# Shaping a minibinder for a rhodanese domain protein

The target is a rhodanese domain-containing protein from Arcobacteraceae.

Target sequence: MKWLLFLLLSTSIFLNASDVKSLNATKINKYLSLNGIVVDIRSKQTQEKTGVIPESYKLPLVKEDEKSLKIWKFKLLKILKSAKRSFLLVDEDGTNSKKLAQRLKKDGFIQAIYLKGGFDNWKNNTK

Starting binder, 91 residues: SKEEFREEIIEFLLIIIELVKNEDPQDLKFAREMLKFVEKEVKEEEENDEEEDEVLKSIRKMIYQAGKAIKAKSKEERRKEINKLLALIAS

Here is the predicted structure of the unmutated complex.
């Protein structure tokens, strides 16, 4: 087996492990028109103060210990009806939703995506 | 209360039914993980109760049927085991 082929294969495996796609805020209305699922993970207090993107499911993730995340994922499956269903994660600024989408993709939610810039960016881009 | 606990367990079991009906390997994996979690929660609840409890016995029957549905080898067997589980939930 050639040395270069072995190195390239190994590199590709490591680089693909955690990549997730983002959605630009300018595309949210199109996403919703196609029956896209939006999941807002911000605290209940924040969701009440700011509202949520229209048609969002409210599923706060406050604690990230293993039991809390497991229960949260089960509630997510209630919304999705299948781990194959695509869904958009929304947090304040995109940071925690990106990390969560990466984790969920590794856990078998292969269609997890996140809102680039989060709720704050979406709010700034809407009139 | 034991009734509130039963209702929480039933919520998980209904999700397990949805996942099993999809017949997808990843959904079945999640169904097994959910049932394992439910089994652990029921065991902990039983350890906190020194008396025999009819609510917990009812829950164990439902868990058994959920396991049968997950392990079913055909669509016909799966539907049969799901219907048995749904009947237990409704009782």
């Amino acid at each position: 087996m050639k040395w270069l082929l072995f190195l390239l294969l190994s590199t590709s495996i490591f680089l693909n492990a955690s990549d997730v796609k983002s959605l630009n805020a300018t595309k949210i209305n199109k996403y919703l028109s196609l029956n896209g699922i939006v999941v807002d993970i911000r605290s209940k207090q924040t969701q009440e103060k700011t509202g949520v993107i229209p048609e969002s499911y409210k599923l706060p993730l406050v604690k990230e210990d293993e039991k809390s995340l497991k229960i949260w994922k089960f509630k997510l499956l209630k919304i999705l009806k299948s781990a194959k269903r695509s869904f958009l994660l929304v947090d304040e600024d995109g940071t925690n939703s990106k990390k969560l989408a990466q984790r969920l993709k590794k856990d078998g939610f292969i269609q997890a995506i996140y809102l680039k810039g989060g709720f704050d960016n979406w709010k700034n881009n809407t009139k | 209360s034991k009734e509130e606990f039963r209702e929480e367990i039933i919520e998980f079991l209904l999700i397990i039914i949805e996942l099993v009906k999809n017949e997808d390997p990843q959904d079945l994996k999640f169904a097994r993980e959910m049932l394992k979690f439910v089994e652990k929660e029921v065991k902990e609840e039983e350890e906190n109760d020194e008396e025999e409890d009819e609510v917990l016995k009812s829950i164990r029957k439902m868990i058994y049927q959920a396991g049968k549905a997950i392990k079913a080898k055909s669509k016909e067997e799966r539907r049969k085991e799901i219907n048995k589980l749904l009947a237990l939930i409704a009782s």

The target's site combines helical hydrophobic residues (I71, F74, L77), charged neighbours (K67, K70, K73, K78, D107), and loops at K81–K84 and G108–F109.

From helix 1, binder F12 meets target F74, while binder I15 and L19 rest against target L77. Helix 2 contributes the binder's hydrophobic F30, M34 and F37.

All structures and binding outcomes here are computed, not measured. Each trial makes replacements in the baseline, the best binder so far.

## Trial 1

Problem: Does the E11M, Q26L, F30K, M34W variant bind more tightly than the baseline?

Solution: No; predicted binding is far weaker. In the baseline, E11 pairs with target K78, Q26 touches target G108, F30 meets target L77, A83 and F109, and M34 meets target F74. The variant has no reliable placement. Burying lysine's charge at position 30 is one plausible cause.

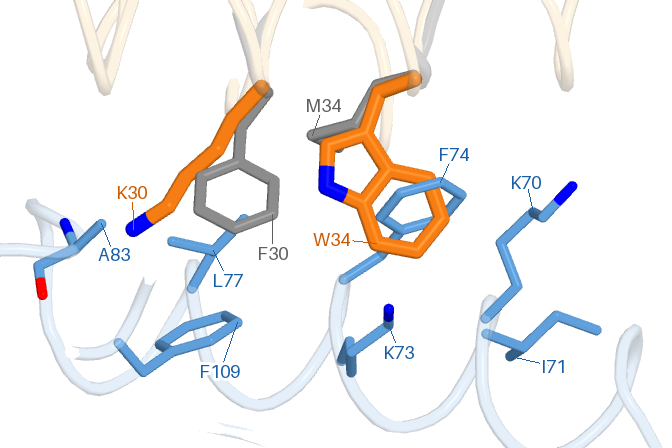
F30K and M34W overlaid on the baseline pose near target F74, L77 and F109, with old side chains gray, new ones orange and target residues blue. Only one of the repeated predictions is pictured each time, with dashes for its possible hydrogen bonds; the text counts only contacts that most of the models share.

## Trial 2

Problem: Is the Q26D, D27Y, M34K, F37Y variant a stronger binder?

Solution: No, it is predicted to be much weaker, and its position is uncertain. Binder D27 normally hydrogen-bonds to target S82 and the A83 backbone, which bulky tyrosine may not manage. M34K and F37Y also add charge and polarity where helix 2 covers target F74.

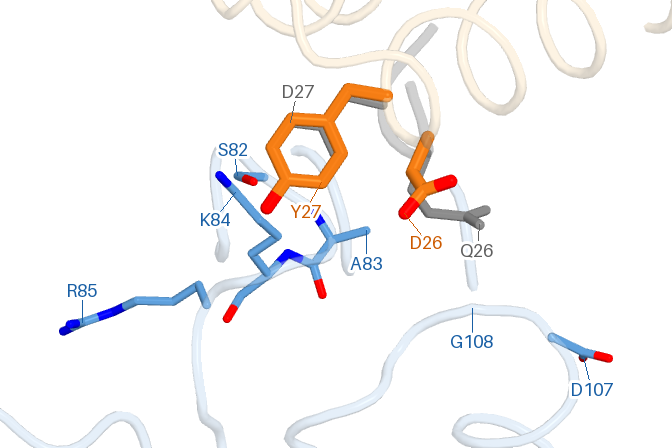
D27Y and Q26D overlaid on the baseline pose near target S82, A83 and G108.

## Trial 3

Problem: Would you expect F30L and E41Q to destabilise the complex?

Solution: Yes, the modelled complex is greatly destabilised. Binder L30 keeps target L77 and F109 but loses A83, and position 41 gives up a glancing contact with target K67. A new hydrogen bond from binder Q26 to the target D107 backbone does not compensate. Leucine may underfill the ring's space, though neither replacement is tested alone.

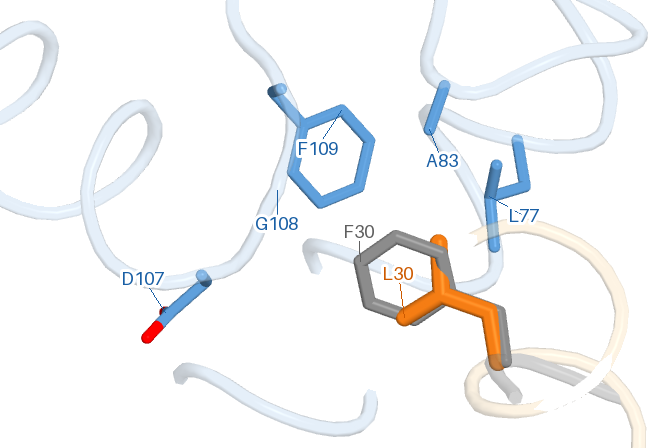
F30L beside target L77, A83 and F109.

## Trial 4

Problem: Which direction does binding move with F12I, F30W, M34S and F37Y?

Solution: Sharply downward in the prediction, with no dependable docking. Binder F12, M34 and F37 all contact target F74 in the baseline, so smaller or more polar side chains may loosen its hydrophobic cover. Tryptophan may also crowd position 30.

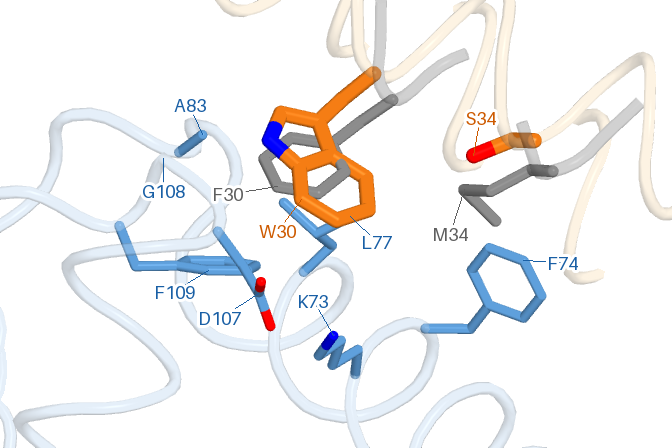
F30W and M34S near target F74, L77 and F109.

## Trial 5

Problem: Is binding worse or better with M34I and K57I?

Solution: Better, as computed, and both replacements enter the baseline. Binder I34 contacts target F74 as methionine did, and its stiffer, branched side chain may pay less to hold that position. Position 57 in helix 3 has no lasting target contact before or after, and binder E11 loses its salt bridge with target K78. The contacts alone do not explain the gain.

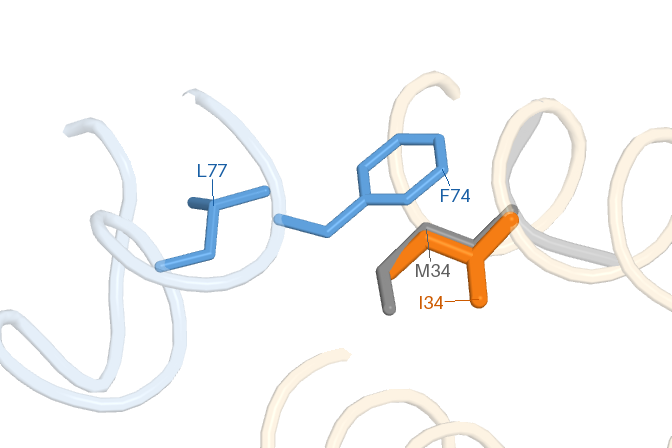
M34I beside target F74 and L77.

## Trial 6

Problem: Does the E18Q, L19Y, F30Y, E33K variant bind more tightly than the baseline?

Solution: No; modelled binding is much weaker, with no clear arrangement. Binder L19 and F30 both lie against target L77 in the baseline, where tyrosine hydroxyls may lack partners. E33K also brings positive charge toward a lysine-rich surface.

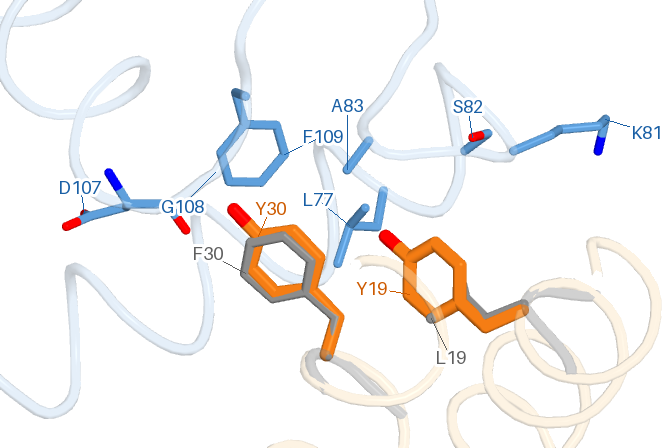
F30Y and L19Y overlaid on the baseline pose near target L77, A83 and F109.

## Trial 7

Problem: Is the F12W, F30M, I34F, F37W variant a stronger binder?

Solution: No, it is predicted to be weaker. Yet binder W12 adds target I71, and binder F34 reaches target K70, K73 and L77 as well as F74. Binder M30 keeps its predecessor's partners, while W37 trades target I71 for K70. Broader contact need not mean better fit: the larger rings may strain the packing, or methionine may substitute poorly for a rigid ring.

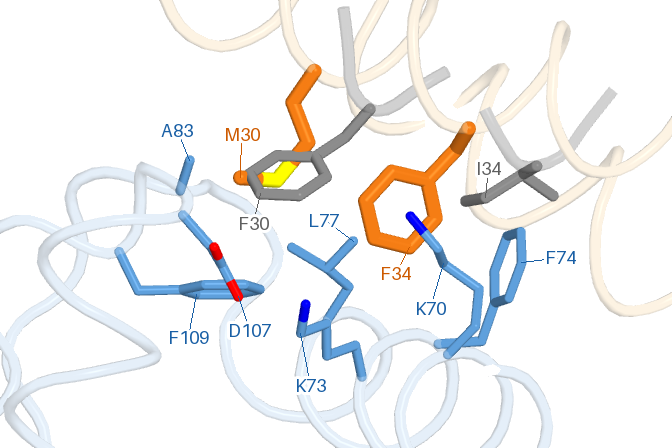
F30M and I34F near target K73, F74, L77 and F109.

## Trial 8

Problem: Would you expect L19K, D27E, E33D and E41N to destabilise the complex?

Solution: Yes, severe destabilisation is predicted, and the binder cannot be placed reliably. L19K puts a charge where leucine meets target L77, and D27E lengthens a side chain that hydrogen-bonds to the target loop. E41N removes the charge behind the baseline's salt bridge with target K67. Any of these could contribute.

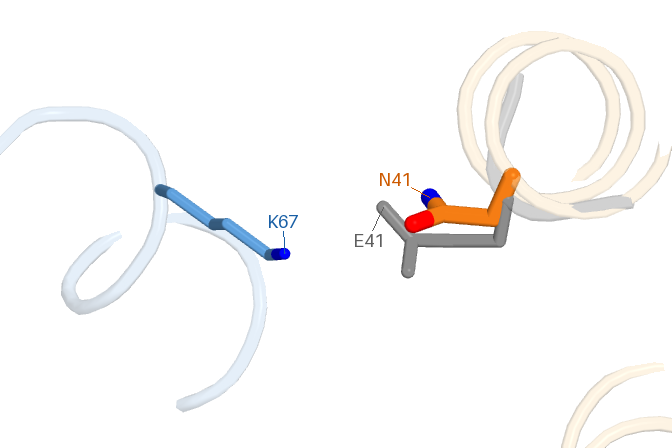
E41N overlaid on the baseline pose near target K67.

## Trial 9

Problem: Which direction does binding move with E18K, L19H, N22S and Q26H?

Solution: Steeply downward, as modelled, leaving the geometry unresolved. In the baseline, binder E18 lies against target K81, and binder N22 hydrogen-bonds to that lysine's backbone. A new lysine may be repelled there, and serine may fall short. Histidine is also a more polar partner for target L77 than leucine is.

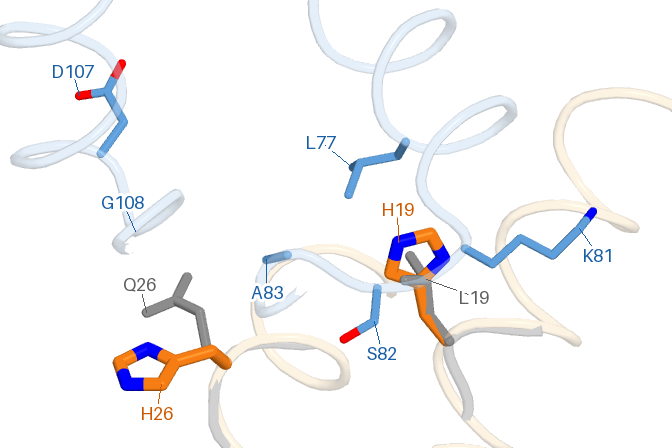
L19H and Q26H overlaid on the baseline pose near target L77, K81 and G108.

## Trial 10

Problem: Is binding worse or better with E33F and F37H?

Solution: Far worse by prediction, and no convincing complex emerges. Binder F37 spans target K67, I71 and F74 in the baseline, a patch that the smaller, more polar histidine may cover poorly. Binder E33 only grazes target F74, and a ring there could crowd it.

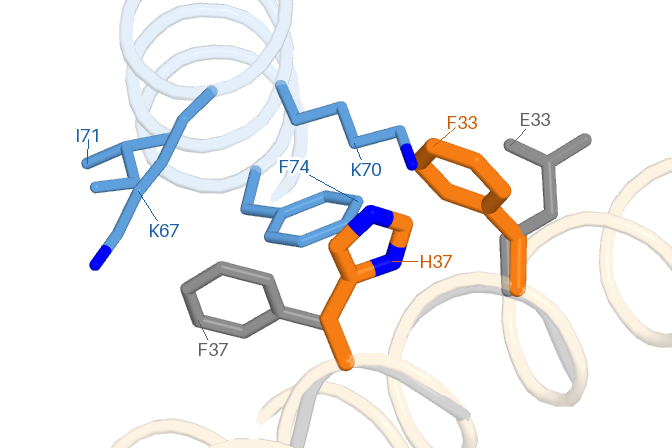
F37H and E33F overlaid on the baseline pose near target K67, I71 and F74.

## Trial 11

Problem: Does the E45A, K71R variant bind more tightly than the baseline?

Solution: No, predicted binding is essentially unchanged, so the baseline stays. Binder positions 45 in helix 2 and 71 in helix 3 make no persistent target contact before or after, which probably explains their tolerance.

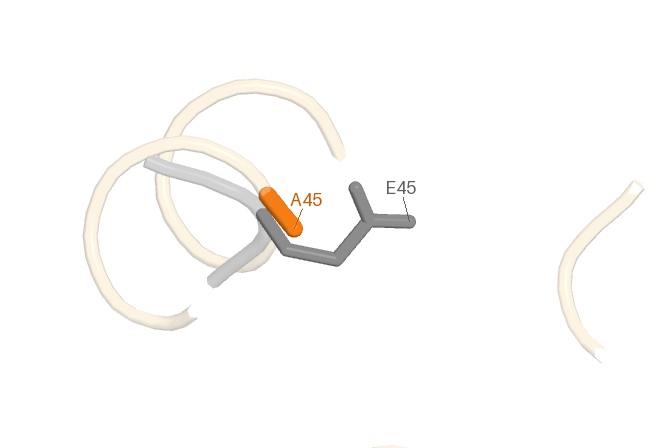
E45A, with no target residue close enough to draw.

## Trial 12

Problem: Is the L19Y, F37Y variant a stronger binder?

Solution: No, it is computed to be far weaker, without a trustworthy pose. Binder L19 normally meets target L77, and binder F37 covers target I71 and F74. Tyrosine adds bulk at the first position and a hydroxyl at both, which these hydrophobic patches may not accommodate. Their separate effects remain unknown.

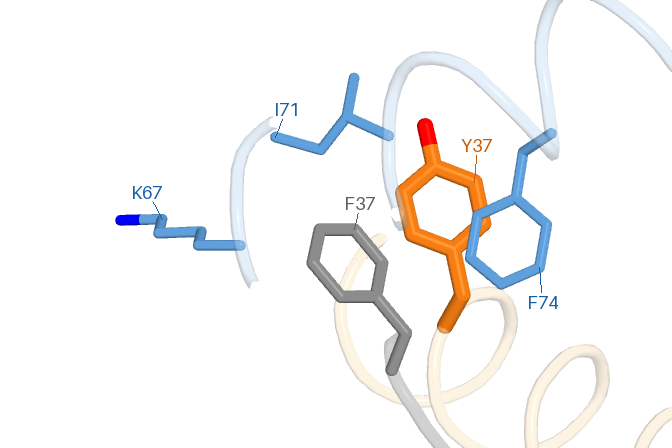
F37Y beside target K67, I71 and F74.

## Trial 13

Problem: Would you expect F12Y, E18D, L19I and E33V to destabilise the complex?

Solution: Yes, a large loss of stability is predicted, and the new contacts are uncertain. F12Y adds a hydroxyl near target F74, E18D shortens the reach toward target K81, and L19I shifts a branch point beside target L77. Such modest changes may add up on a closely fitted helix.

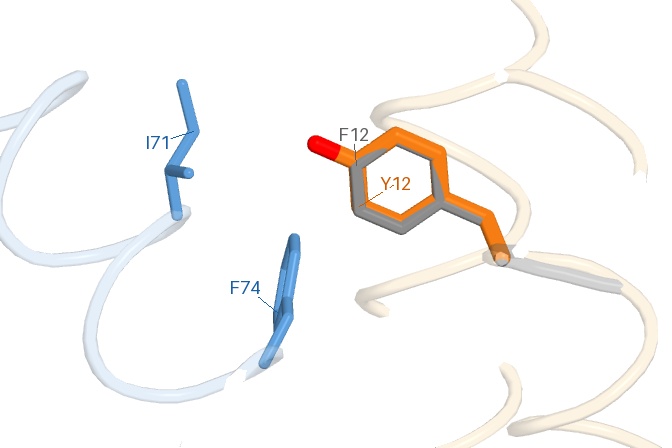
F12Y overlaid on the baseline pose near target I71 and F74.

## Trial 14

Problem: Which direction does binding move with N22H and E41T?

Solution: Downward, by prediction. Binder H22 preserves the hydrogen bond to the target K81 backbone and adds contact with target S82. However, T41 cannot keep the salt bridge to target K67, and binder F37 loses that lysine too. Loosening this edge may outweigh the gains, which include binder E11 pairing with target K78 again.

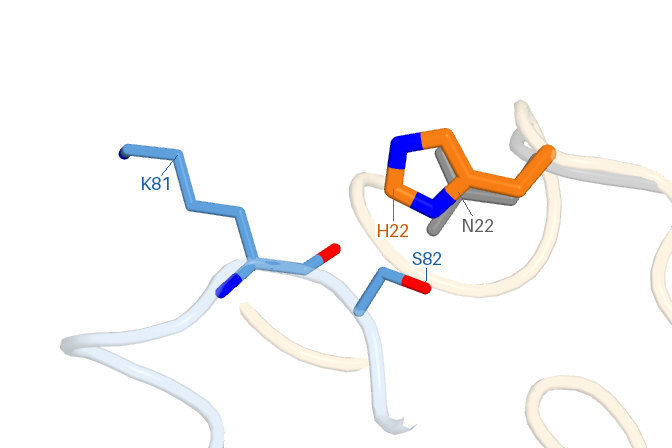
N22H beside target K81 and S82.

## Trial 15

Problem: Is binding worse or better with F12L, L19M, Q26M and E41Y?

Solution: Neither; modelled binding is about the same, and the baseline stays. Binder L12 still meets target F74, M19 reaches target K81 as well as L77, and M26 settles against target G108. The salt bridge to target K67 goes, while the one to K78 returns. Preserved hydrophobic character and offsetting changes may explain the tie.

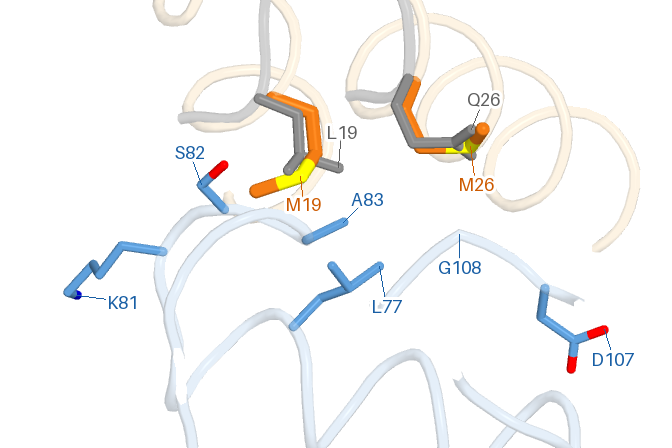
L19M and Q26M near target L77, K81 and G108.

## Trial 16

Problem: Does the I16L, E18I, K29R, I59L variant bind more tightly than the baseline?

Solution: Yes, it is predicted to bind more tightly, and all four replacements join the baseline. Where binder K29 had no stable partner, R29 forms a salt bridge with target D107 and hydrogen-bonds to its backbone. Arginine's broad, charged tip suits that double role.

Binder I18 keeps contact with target K81, while positions 16 and 59 stay off the interface. Binder F30 trades target G108 for K73 and D107, and binder E11 regains target K78. Arginine is a plausible contributor, but its effect is not isolated.

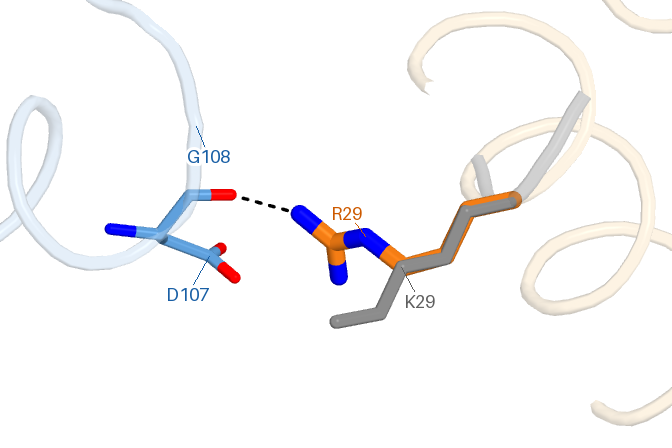
K29R beside target D107 and G108.

## Trial 17

Problem: Is the E33D, I34V variant a stronger binder?

Solution: No, it is modelled as weaker. Both shortened side chains still touch target F74, but D33 lacks the salt bridge that E33 makes with target K73. Binder R29 also loses its salt bridge with target D107. Reduced reach may unsettle this stretch of helix 2.

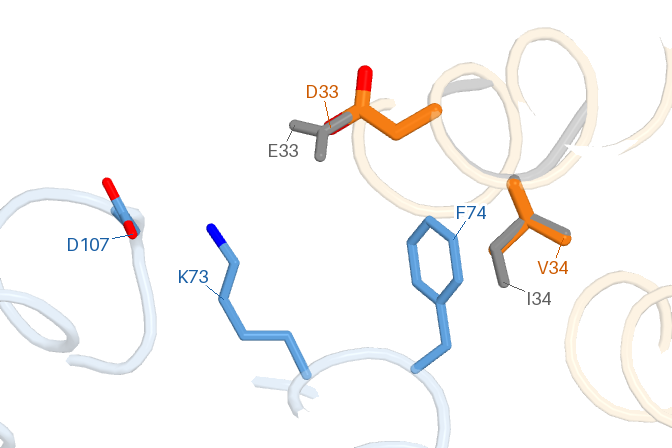
E33D and I34V near target K73, F74 and D107.

## Trial 18

Problem: Would you expect D27I, R29M, I34V and E41W to destabilise the complex?

Solution: Yes, the complex is predicted to be far less stable, with no well-defined pose. Hydrophobic side chains replace the polar groups linking binder D27 to target S82 and A83, R29 to target D107, and E41 to target K67. Losing these links together probably removes much of what orients helix 2.

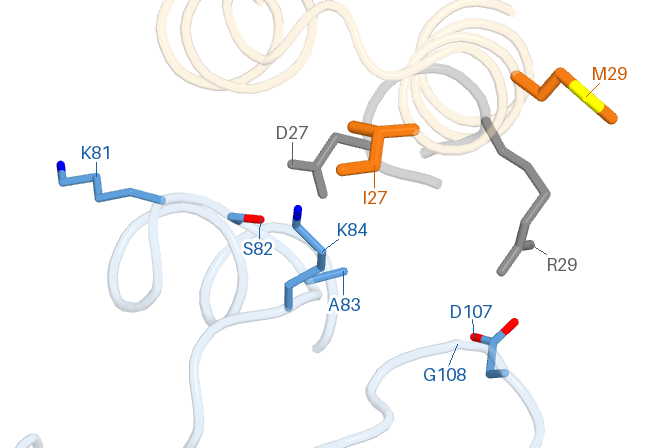
D27I and R29M overlaid on the baseline pose near target S82, A83 and D107.

## What this target wants

The best design comes from trial 16 and carries I16L, E18I, K29R, M34I, K57I and I59L. Its predicted binding is far better than the starting binder's, and its interface is modelled with confidence.

Final sequence: SKEEFREEIIEFLLILIILVKNEDPQDLRFAREILKFVEKEVKEEEENDEEEDEVLISLRKMIYQAGKAIKAKSKEERRKEINKLLALIAS

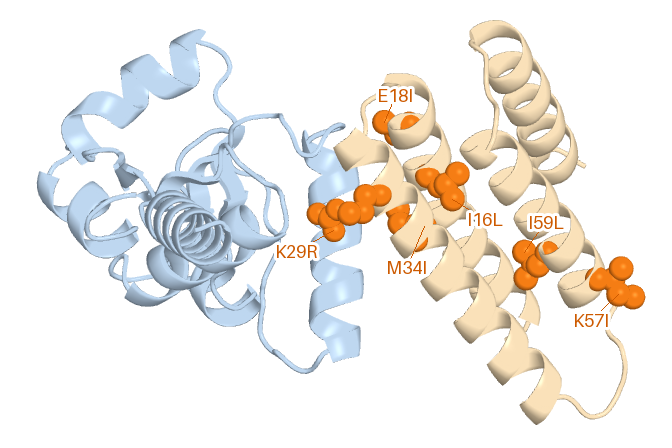
The final complex, with the target pale blue, the binder pale orange and side chains that differ from the start as orange spheres.

The predictions favor a closely fitted hydrophobic centre. Binder F12, I34 and F37 surround target F74, binder I15 and L19 cover target L77, and binder F30 reaches target L77, A83 and F109. Every variant replacing F30 or F37 fares worse, though always alongside other replacements. Leucine at 12 and methionine at 19 appear tolerable.

Around that centre, the predictions favor complementary polar groups: binder N22 and D27 hydrogen-bonding to the target's K81–A83 stretch, binder R29 pairing with target D107, and binder E11, D24, E33 and E41 meeting target K78, K84, K73 and K67, respectively.

They argue against charges or hydroxyls in the hydrophobic centre, enlarging several central side chains at once, and shortening or stripping away the polar links along helix 2.